Q: The target is an HU family DNA-binding protein from bacteria, and the binder is a nanobody. Both are numbered sequentially along the chains given here.
Target sequence: MNKGDLINKIAESAKITKAQATDALNAVLDGINGELKSGGKVTLIGFGTFSVSVREARTGRNPQTGASIKIGAKKVVKFKPGKELSDSVN
Starting nanobody: EVQLVESGGGLVQAGGSLRLSCAASGFDFDIYEMTWYRQAPGKEREWVAAIDSDGGTDYADSVKGRFTISRDNSKNTVYLQMNSLKPEDTAVYYCNVLTLTRGGRIAAYWGQGTQVTVSS
How does the starting design sit on the target?

A: As a caution first, both the structures and the binding outcomes discussed here are computed, not measured, so whether any of these designs really binds is unknown. HU proteins bind DNA, and this one offers the nanobody a largely basic surface. In the model, three acidic side chains in the binder's CDR1 and CDR2 pair with target lysines: Asp28 with Lys41, Asp30 with Lys80 and Asp54 with Lys78. Asp52 in CDR2 forms a salt bridge with the target's Arg55, and framework Asp61 forms one with the target's Arg61. Glu33 in CDR1 lies along Arg55 and hydrogen-bonds to the backbone of the target's Glu56. CDR3 brings greasy side chains: Leu98 and Ile106 rest on Val54, while Leu100 covers Gly39, Val52 and Lys75. Further along that loop, Arg102 pairs with the target's Glu35, and Gly103 and Gly104 bond backbone to backbone with Ser38.

Q: Take E33N + G56T, one edit in CDR1 and one in CDR2. How does the variant look for binding?

A: Unremarkable: predicted binding is unchanged, so the starting design remains the best design so far. Glu33 loses its place along Arg55, and Asn33 instead hydrogen-bonds to the backbone of the target's Val54. Position 56 makes no consistent contact as either glycine or threonine. Elsewhere, the binder's Trp47 gains a hydrogen bond to Glu56, while the bonds from Ile31 to Ser53 and Tyr37 to Glu56 disappear, as does the Asp61 salt bridge. A likely reading is that these gains and losses roughly cancel.

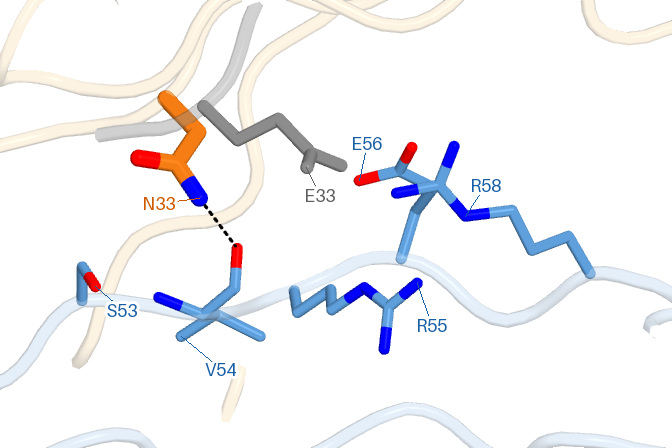
Close-up of E33N, with the old side chain gray, the new one orange and the target's Ser53, Val54, Arg55, Glu56 and Arg58 blue. These views use one predicted model apiece and draw its polar contacts as dashes; the description keeps to bonds found in a majority of the models.

Q: Now I31L + E33R + L100F, two edits in CDR1 and one in CDR3. Does this give the binder better affinity for the target than the best design so far has?

A: Yes, better affinity is predicted, and all three edits are carried forward. Ile31 offered a backbone hydrogen bond to Ser53; Leu31 lies on Lys80 instead. Arg33 forms a salt bridge with the target's Glu56, though it also sits near Arg55, which has the same charge. Phe100 keeps the contacts of Leu100 and adds Lys37. The whole pose shifts, and Asp58 in CDR2 now forms a salt bridge with Arg55, while Asp61 loses its own with Arg61. Opposite charge at Glu56 and a larger hydrophobic face at position 100 could both help, but the edits came together, so none can claim the gain.

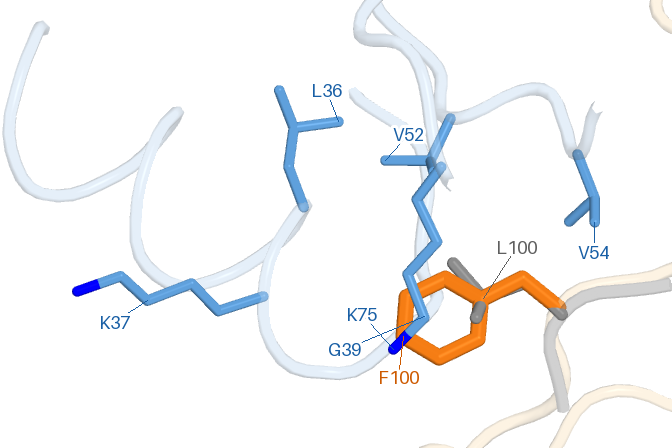
Close-up of L100F beside the target's Leu36, Lys37, Gly39, Val52, Val54 and Lys75.

Q: Next come two neighbors early in CDR3, L98Y + T99I. What is the predicted outcome for complex formation with the target?

A: Complex formation is predicted to be favored, and both edits are kept. Leu98 touched Val54 and Glu56; Tyr98 holds both and extends to Ala57 and Ala73. Position 99 only grazes Val54, before and after. Nearby, the binder's Thr35 gains a hydrogen bond to Glu56, and Ile106 reaches Ala73. The broader tyrosine may explain the gain by covering more of the surface, but this pair alone cannot separate its effect from that of Ile99.

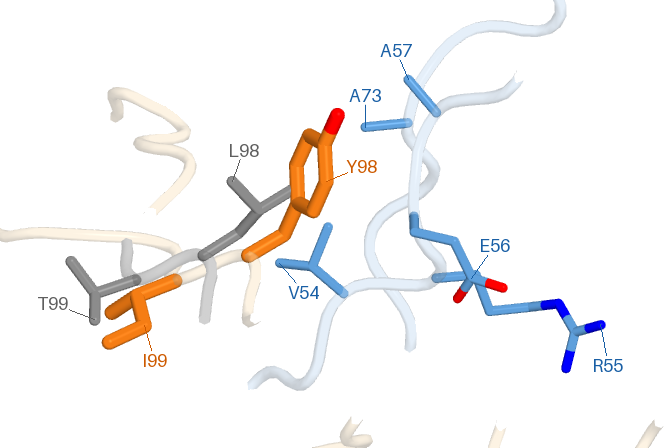
Close-up of L98Y and T99I beside the target's Val54, Arg55, Glu56, Ala57 and Ala73.

Q: Back in CDR1, consider Y32N. Is this variant a stronger binder than the best design so far?

A: Yes, it is predicted to be stronger, and Asn32 is carried forward. Tyr32 had only a glancing contact with the target's Val52 and Ser53, and Asn32 has no consistent contact at all. The contacts therefore don't explain the improvement. They show only that little was there to lose when a large aromatic ring gave way to a small polar side chain.

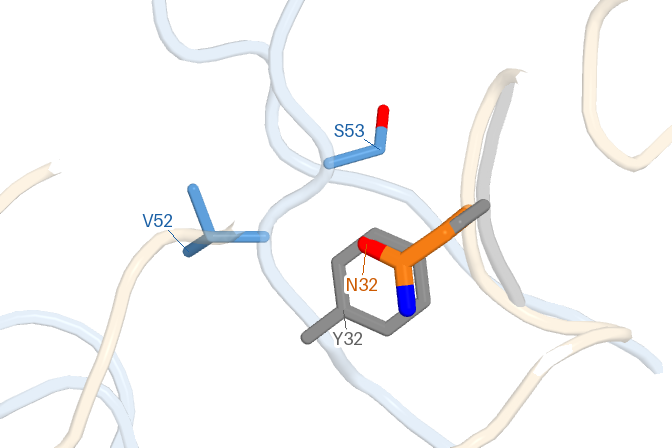
Close-up of Y32N beside the target's Val52 and Ser53.

Q: Staying in CDR1, how does D28G + R33K look for binding?

A: Poor: predicted binding deteriorates by a wide margin, and neither edit is kept. Asp28 held Lys41 through a salt bridge, and Gly28 has no side chain to replace it. Lys33 still pairs with the target's Glu56 but no longer lies along Arg55, and it comes close to the like-charged Arg58. The acids in CDR2 are disturbed too: Asp52 loses Arg55, and Asp58 trades Arg55 for Arg58. Losing a negative charge opposite a lysine is a plausible cause, but the two edits can't be separated here.

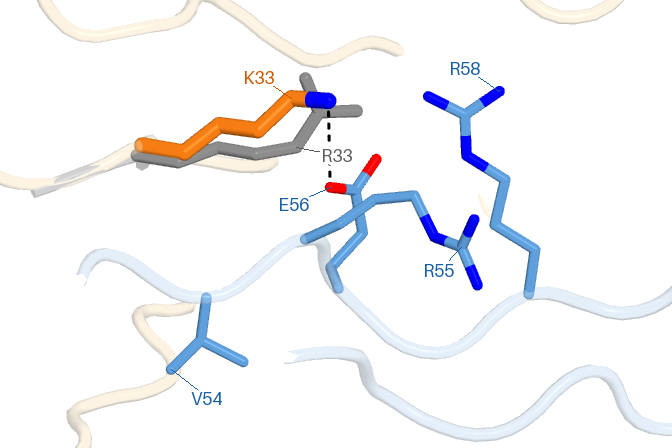
Close-up of R33K beside the target's Val54, Arg55, Glu56 and Arg58.

Q: In CDR2, take D58Y on its own. Does it give the binder better affinity for the target than the best design so far has?

A: No, much poorer affinity is predicted, and Asp58 stays. That aspartate forms a salt bridge with the target's Arg55. With tyrosine there, the model doesn't settle on a reliable arrangement, so there are no new contacts to interpret. The likely reason is that a bulky, uncharged ring can't replace a negative charge facing an arginine. Since this is the only edit, the loss belongs to it.

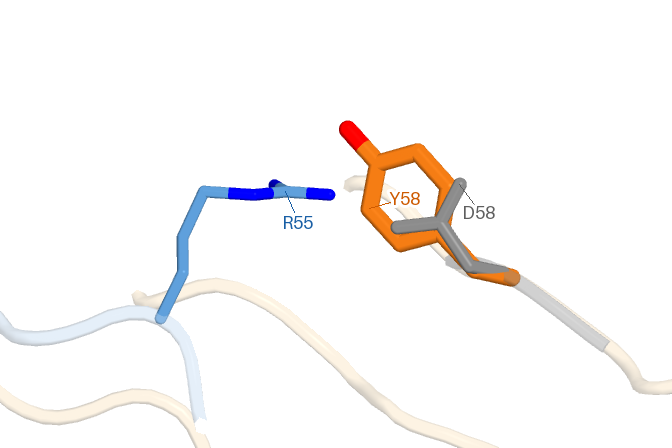
Close-up of D58Y laid onto the earlier design's pose, beside the target's Arg55.

Q: Two more aspartates are edited in D30N + D52N, one in CDR1 and one in CDR2. What is the predicted outcome for complex formation with the target?

A: Complex formation is predicted to be strongly disfavored, so both aspartates remain. Asp30 pairs with Lys80 and Asp52 with Arg55. Asparagine is close to aspartate in size but carries no charge, which suggests that charge matters at one or both positions. The variant's own placement is too uncertain to show which loss counts for more.

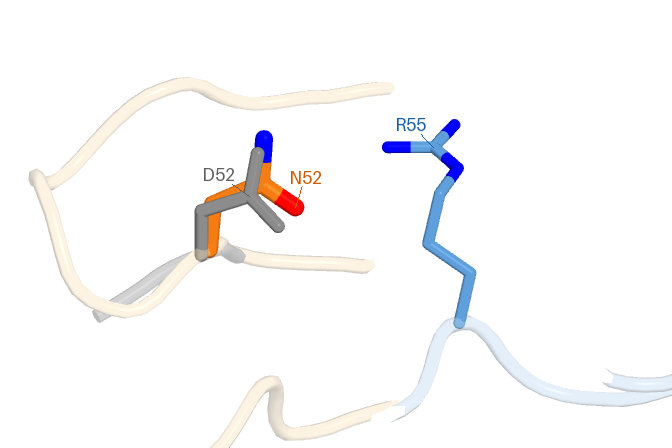
Close-up of D52N laid onto the earlier design's pose, beside the target's Arg55.

Q: How about D30S + L31T, side by side in CDR1? Is this variant a stronger binder than the best design so far?

A: No, it is predicted to be far weaker, and the best design so far is unchanged. Asp30 supplies the salt bridge to Lys80, while Leu31 rests on Thr49 and Lys80. Serine removes the charge and threonine shortens the greasy side chain, so both edits weaken what faces Lys80. That is a reasonable inference from the old contacts only, because the variant has no trustworthy pose, and the blame can't be divided.

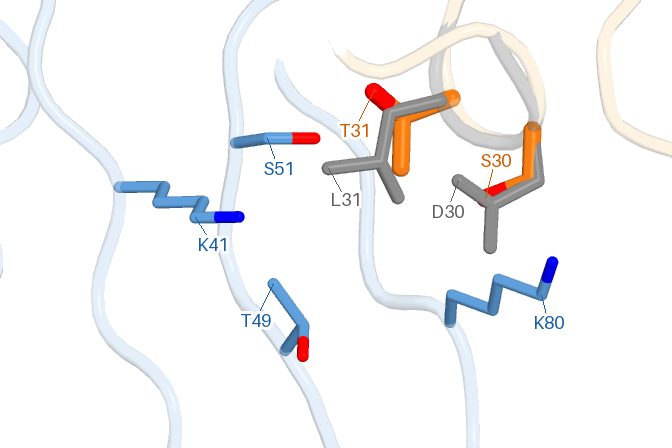
Close-up of D30S and L31T laid onto the earlier design's pose, beside the target's Lys41, Thr49, Ser51 and Lys80.

Q: Moving to CDR3, how does R102K look for binding?

A: Unremarkable, with predicted binding unchanged, so Arg102 stays in the best design so far. Arginine and lysine both form a salt bridge with the target's Glu35. The one other difference is that the binder's Ile106 no longer reaches Ala73. Keeping a positive charge opposite the glutamate probably explains why the swap is tolerated.

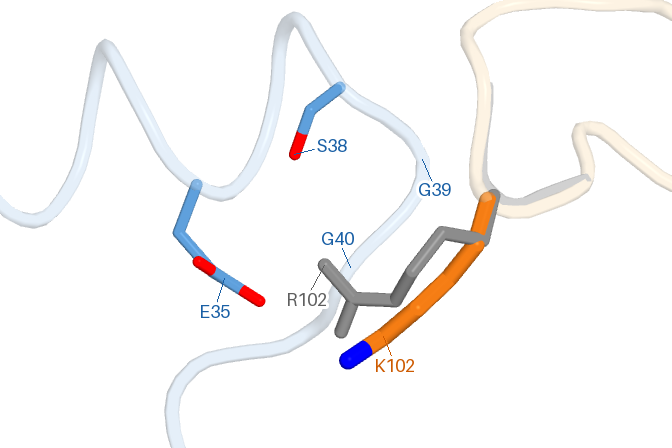
Close-up of R102K beside the target's Glu35, Ser38, Gly39 and Gly40.

Q: What if position 98 returns to its starting residue, with Y98L as the only edit? Does it give better affinity for the target than the best design so far has?

A: No, about equal affinity is predicted, and Tyr98 is retained. Leu98 keeps Val54 and Glu56 but gives up Ala57 and Ala73. Tyr37 loses its hydrogen bond to the backbone of Ala57, and Ile106 loses Ala73. Asp30 now lies against Lys80 without the salt bridge, while Asp54 gains one with Lys78. These changes may offset one another. The result also tempers the earlier gain from L98Y + T99I: tyrosine's wider contact isn't clearly its source, and Ile99 or the combination may matter.

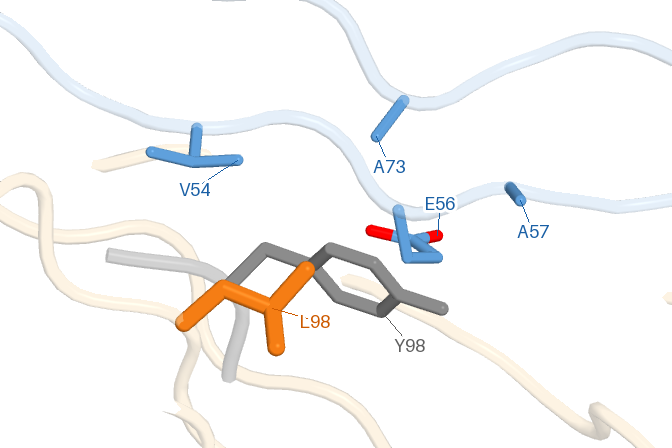
Close-up of Y98L beside the target's Val54, Glu56, Ala57 and Ala73.

Q: Consider D28E + D58A, in CDR1 and CDR2. What is the predicted outcome for complex formation with the target?

A: Complex formation is predicted to be strongly disfavored, and neither edit is adopted. Asp28 pairs with Lys41, and Glu28 would keep the charge on a longer side chain. Asp58 pairs with Arg55, and Ala58 removes that charge entirely. The alanine is the more obvious suspect, but the model gives no dependable pose for the variant, and the effect of glutamate at 28 remains unknown.

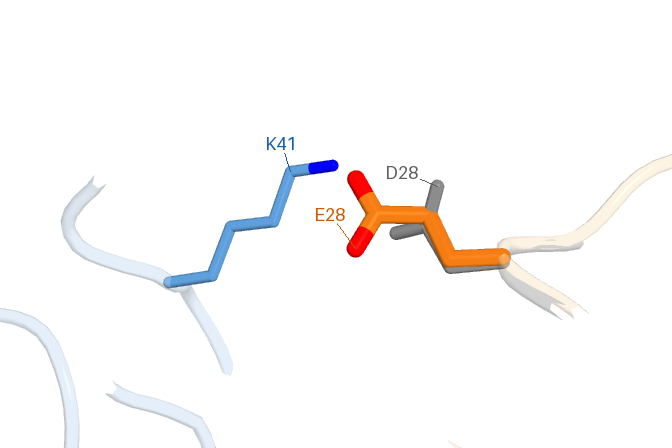
Close-up of D28E laid onto the earlier design's pose, beside the target's Lys41.

Q: In the middle of CDR3, is the F100W variant a stronger binder than the best design so far?

A: No, it is predicted to be equivalent, so Phe100 stays. Trp100 still covers Gly39, Val52 and Lys75. It gives up the contact with Lys37 and hydrogen-bonds to the backbone of the target's Leu36 instead. Both side chains are large and aromatic, which probably accounts for the similar result.

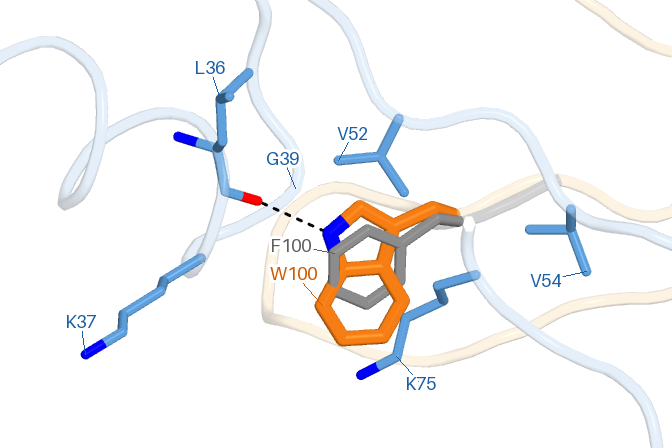
Close-up of F100W beside the target's Leu36, Lys37, Gly39, Val52, Val54 and Lys75.

Q: Back to CDR2 with D58E alone. How does it look for binding?

A: Unremarkable: predicted binding holds level, and the aspartate is kept. Glu58 preserves the salt bridge with Arg55, although Asp52 loses its own with the same arginine. Set against the large predicted loss with D58Y, this suggests that position 58 needs a negative charge more than it needs aspartate's exact length.

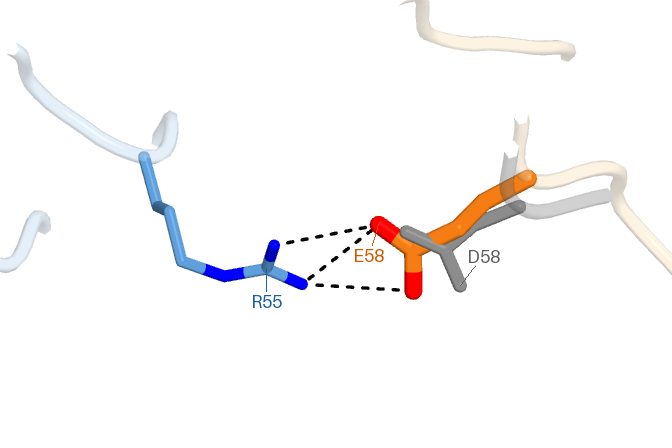
Close-up of D58E beside the target's Arg55.

Q: Does T101Q, in CDR3, give this binder better affinity for the target than the best design so far has?

A: No, the predicted affinity is about equal, and Thr101 stays. Both threonine and glutamine merely brush the target's Ser38 and Gly39. With so slight a contact either way, the side chain at 101 probably contributes little.

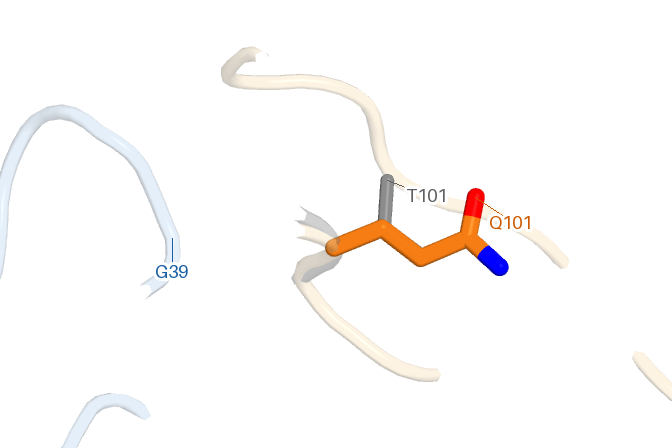
Close-up of T101Q beside the target's Gly39.

Q: Position 30 again, this time with D30E alone. What is the predicted outcome for complex formation with the target?

A: The edit is predicted to leave complex formation unaffected, and Asp30 remains. Glu30 lies against Lys80 without forming the salt bridge that Asp30 makes. The negative charge still sits near the lysine, which may be enough to preserve the predicted binding.

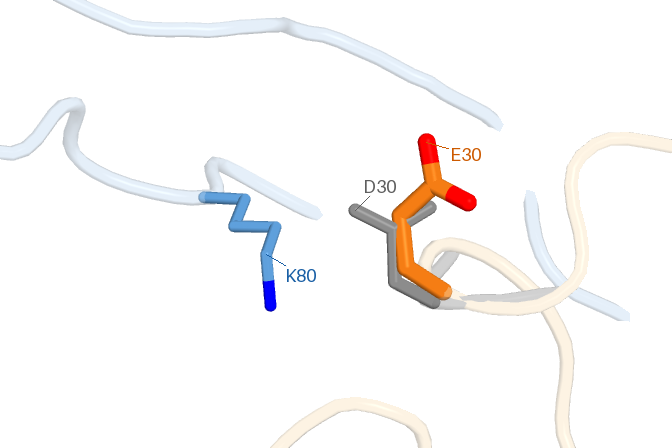
Close-up of D30E beside the target's Lys80.

Q: Now the far end of CDR3, with G104T + I106L. Is this variant a stronger binder than the best design so far?

A: No, it is predicted to be weaker, and both original residues stay. Gly104 had a slight contact with Lys37 and Ser38, which Thr104 loses. Leu106 keeps Val54 but drops Ala73 and Lys75. The neighboring Gly103 also loses its backbone bond to Ser38. Threonine adds bulk where glycine had none, which may disturb this close backbone contact, but the leucine could share the blame.

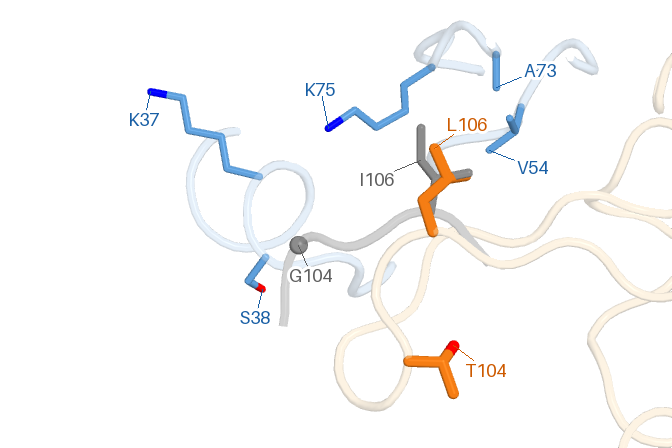
Close-up of G104T and I106L beside the target's Lys37, Ser38, Val54, Ala73 and Lys75.

Q: How does D58I + F100Y, in CDR2 and CDR3, look for binding?

A: Poor: predicted binding deteriorates sharply, and the best design so far stands. Ile58 can't form the salt bridge that Asp58 makes with Arg55. Tyr100 resembles Phe100 but adds a polar hydroxyl to a side chain resting on Lys37, Gly39, Val52 and Lys75. The lost charge is the likelier cause, given D58Y, but tyrosine at 100 is untested alone and the variant's pose is unreliable.

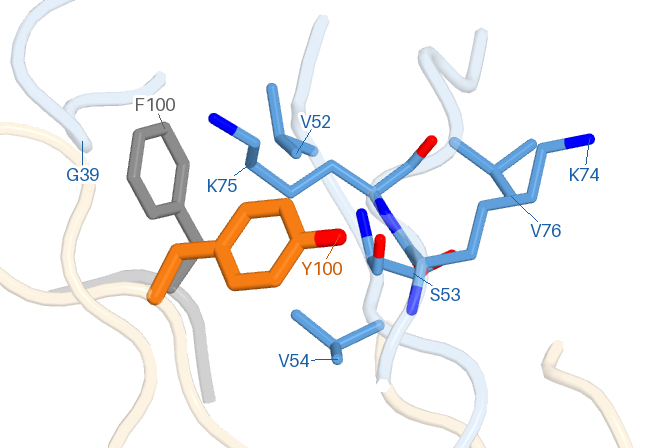
Close-up of F100Y laid onto the earlier design's pose, beside the target's Gly39, Val52, Ser53, Val54, Lys74, Lys75 and Val76.

Q: A triple edit next, D30Y + L31T + D54Y, across CDR1 and CDR2. Does it give better affinity for the target than the best design so far has?

A: No, far poorer affinity is predicted, and none of the edits is kept. Two acids disappear from a lysine-rich area: Asp30 pairs with Lys80, while Asp54 has only a marginal contact with Lys78. Thr31 also replaces the leucine resting on Thr49 and Lys80. Fewer negative charges near these lysines is a sensible explanation, but the model can't place the variant with confidence or apportion the loss.

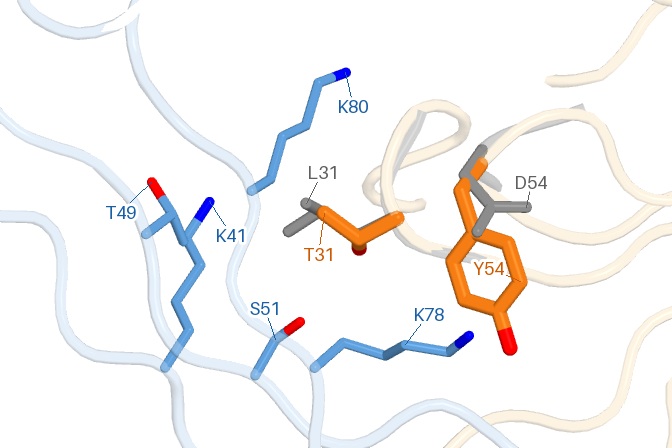
Close-up of L31T and D54Y laid onto the earlier design's pose, beside the target's Lys41, Thr49, Ser51, Lys78 and Lys80.

Q: Consider R33K + F100L, in CDR1 and CDR3. What is the predicted outcome for complex formation with the target?

A: Complex formation is predicted to be disfavored, so Arg33 and Phe100 both stay. Lys33 keeps its salt bridge with Glu56 but leaves Arg55 and approaches Arg58. Leu100 loses Lys37 while keeping Gly39, Val52 and Lys75. Asp52 and Asp58 switch from Arg55 to Lys78 and Arg58, and Thr35 loses its bond to Glu56. Gly104 gains a backbone hydrogen bond to Lys75, which evidently doesn't compensate. The smaller side chain at 100 may contribute, but so may the lysine.

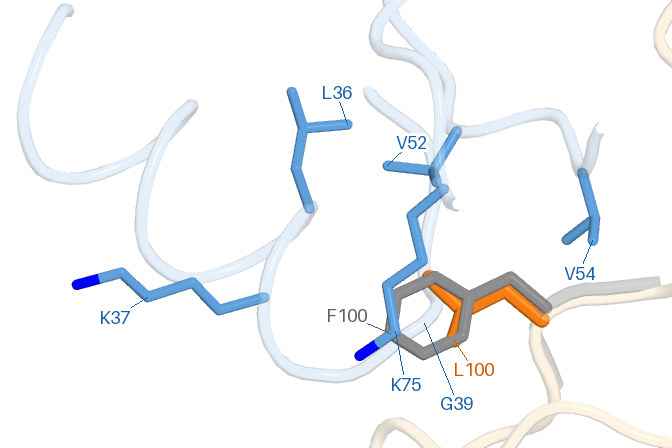
Close-up of F100L beside the target's Leu36, Lys37, Gly39, Val52, Val54 and Lys75.

Q: Which design is the overall best, and how does it differ from the start?

A: It is the one reached with Y32N, which also carries I31L, E33R, L98Y, T99I and L100F. Its predicted binding is far better than that of the starting design, and its modeled interface is confident.
Overall best nanobody: EVQLVESGGGLVQAGGSLRLSCAASGFDFDLNRMTWYRQAPGKEREWVAAIDSDGGTDYADSVKGRFTISRDNSKNTVYLQMNSLKPEDTAVYYCNVYIFTRGGRIAAYWGQGTQVTVSS

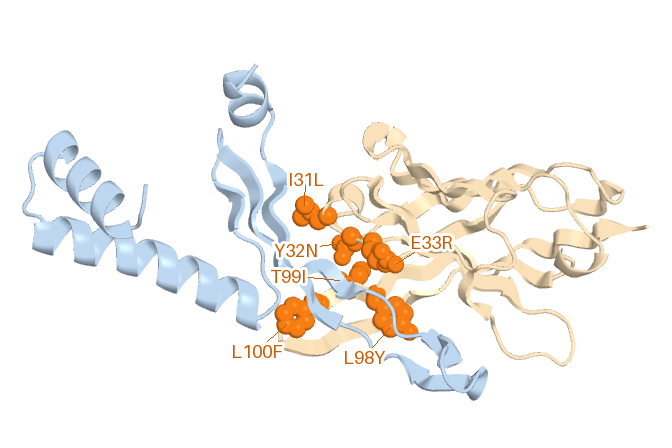
The whole final complex, with the target pale blue, the binder pale orange and the side chains that differ from the start as orange spheres.

Q: What, then, does this target want from a binder?

A: The predictions favor negative charge facing its basic residues. Position 58 is the clearest case: aspartate and glutamate both pair with Arg55 and rank alike, while tyrosine alone is far worse. Alanine and isoleucine also appear in much poorer variants, though alongside other edits. At position 30, near Lys80, either acid serves, and each variant with a neutral residue there does badly, again in company. Asp28 opposite Lys41 and Asp52 opposite Arg55 are best kept, although neither has been tested alone.

The target's own acids call for the reverse. Arginine or lysine at 102 suits Glu35. At 33, arginine pairs with Glu56 and belongs to the best design, while lysine occurs only in poorer variants with a second edit.

Between these charges, the predictions favor a broad hydrophobic surface. Phenylalanine and tryptophan rank alike at 100, over Gly39, Val52 and Lys75; leucine and tyrosine there remain in doubt because other edits came with them. Position 98 accepts tyrosine or leucine against Val54 and Glu56. Leu31 is worth keeping beside Lys80, though threonine was never tried there alone. Gly104 and Ile106 are also safer kept, since changing them together costs predicted binding.

Position 101 appears permissive, and Asn32 helps for reasons the contacts don't reveal. Above all, avoid giving up the acids that face the target's lysines and Arg55.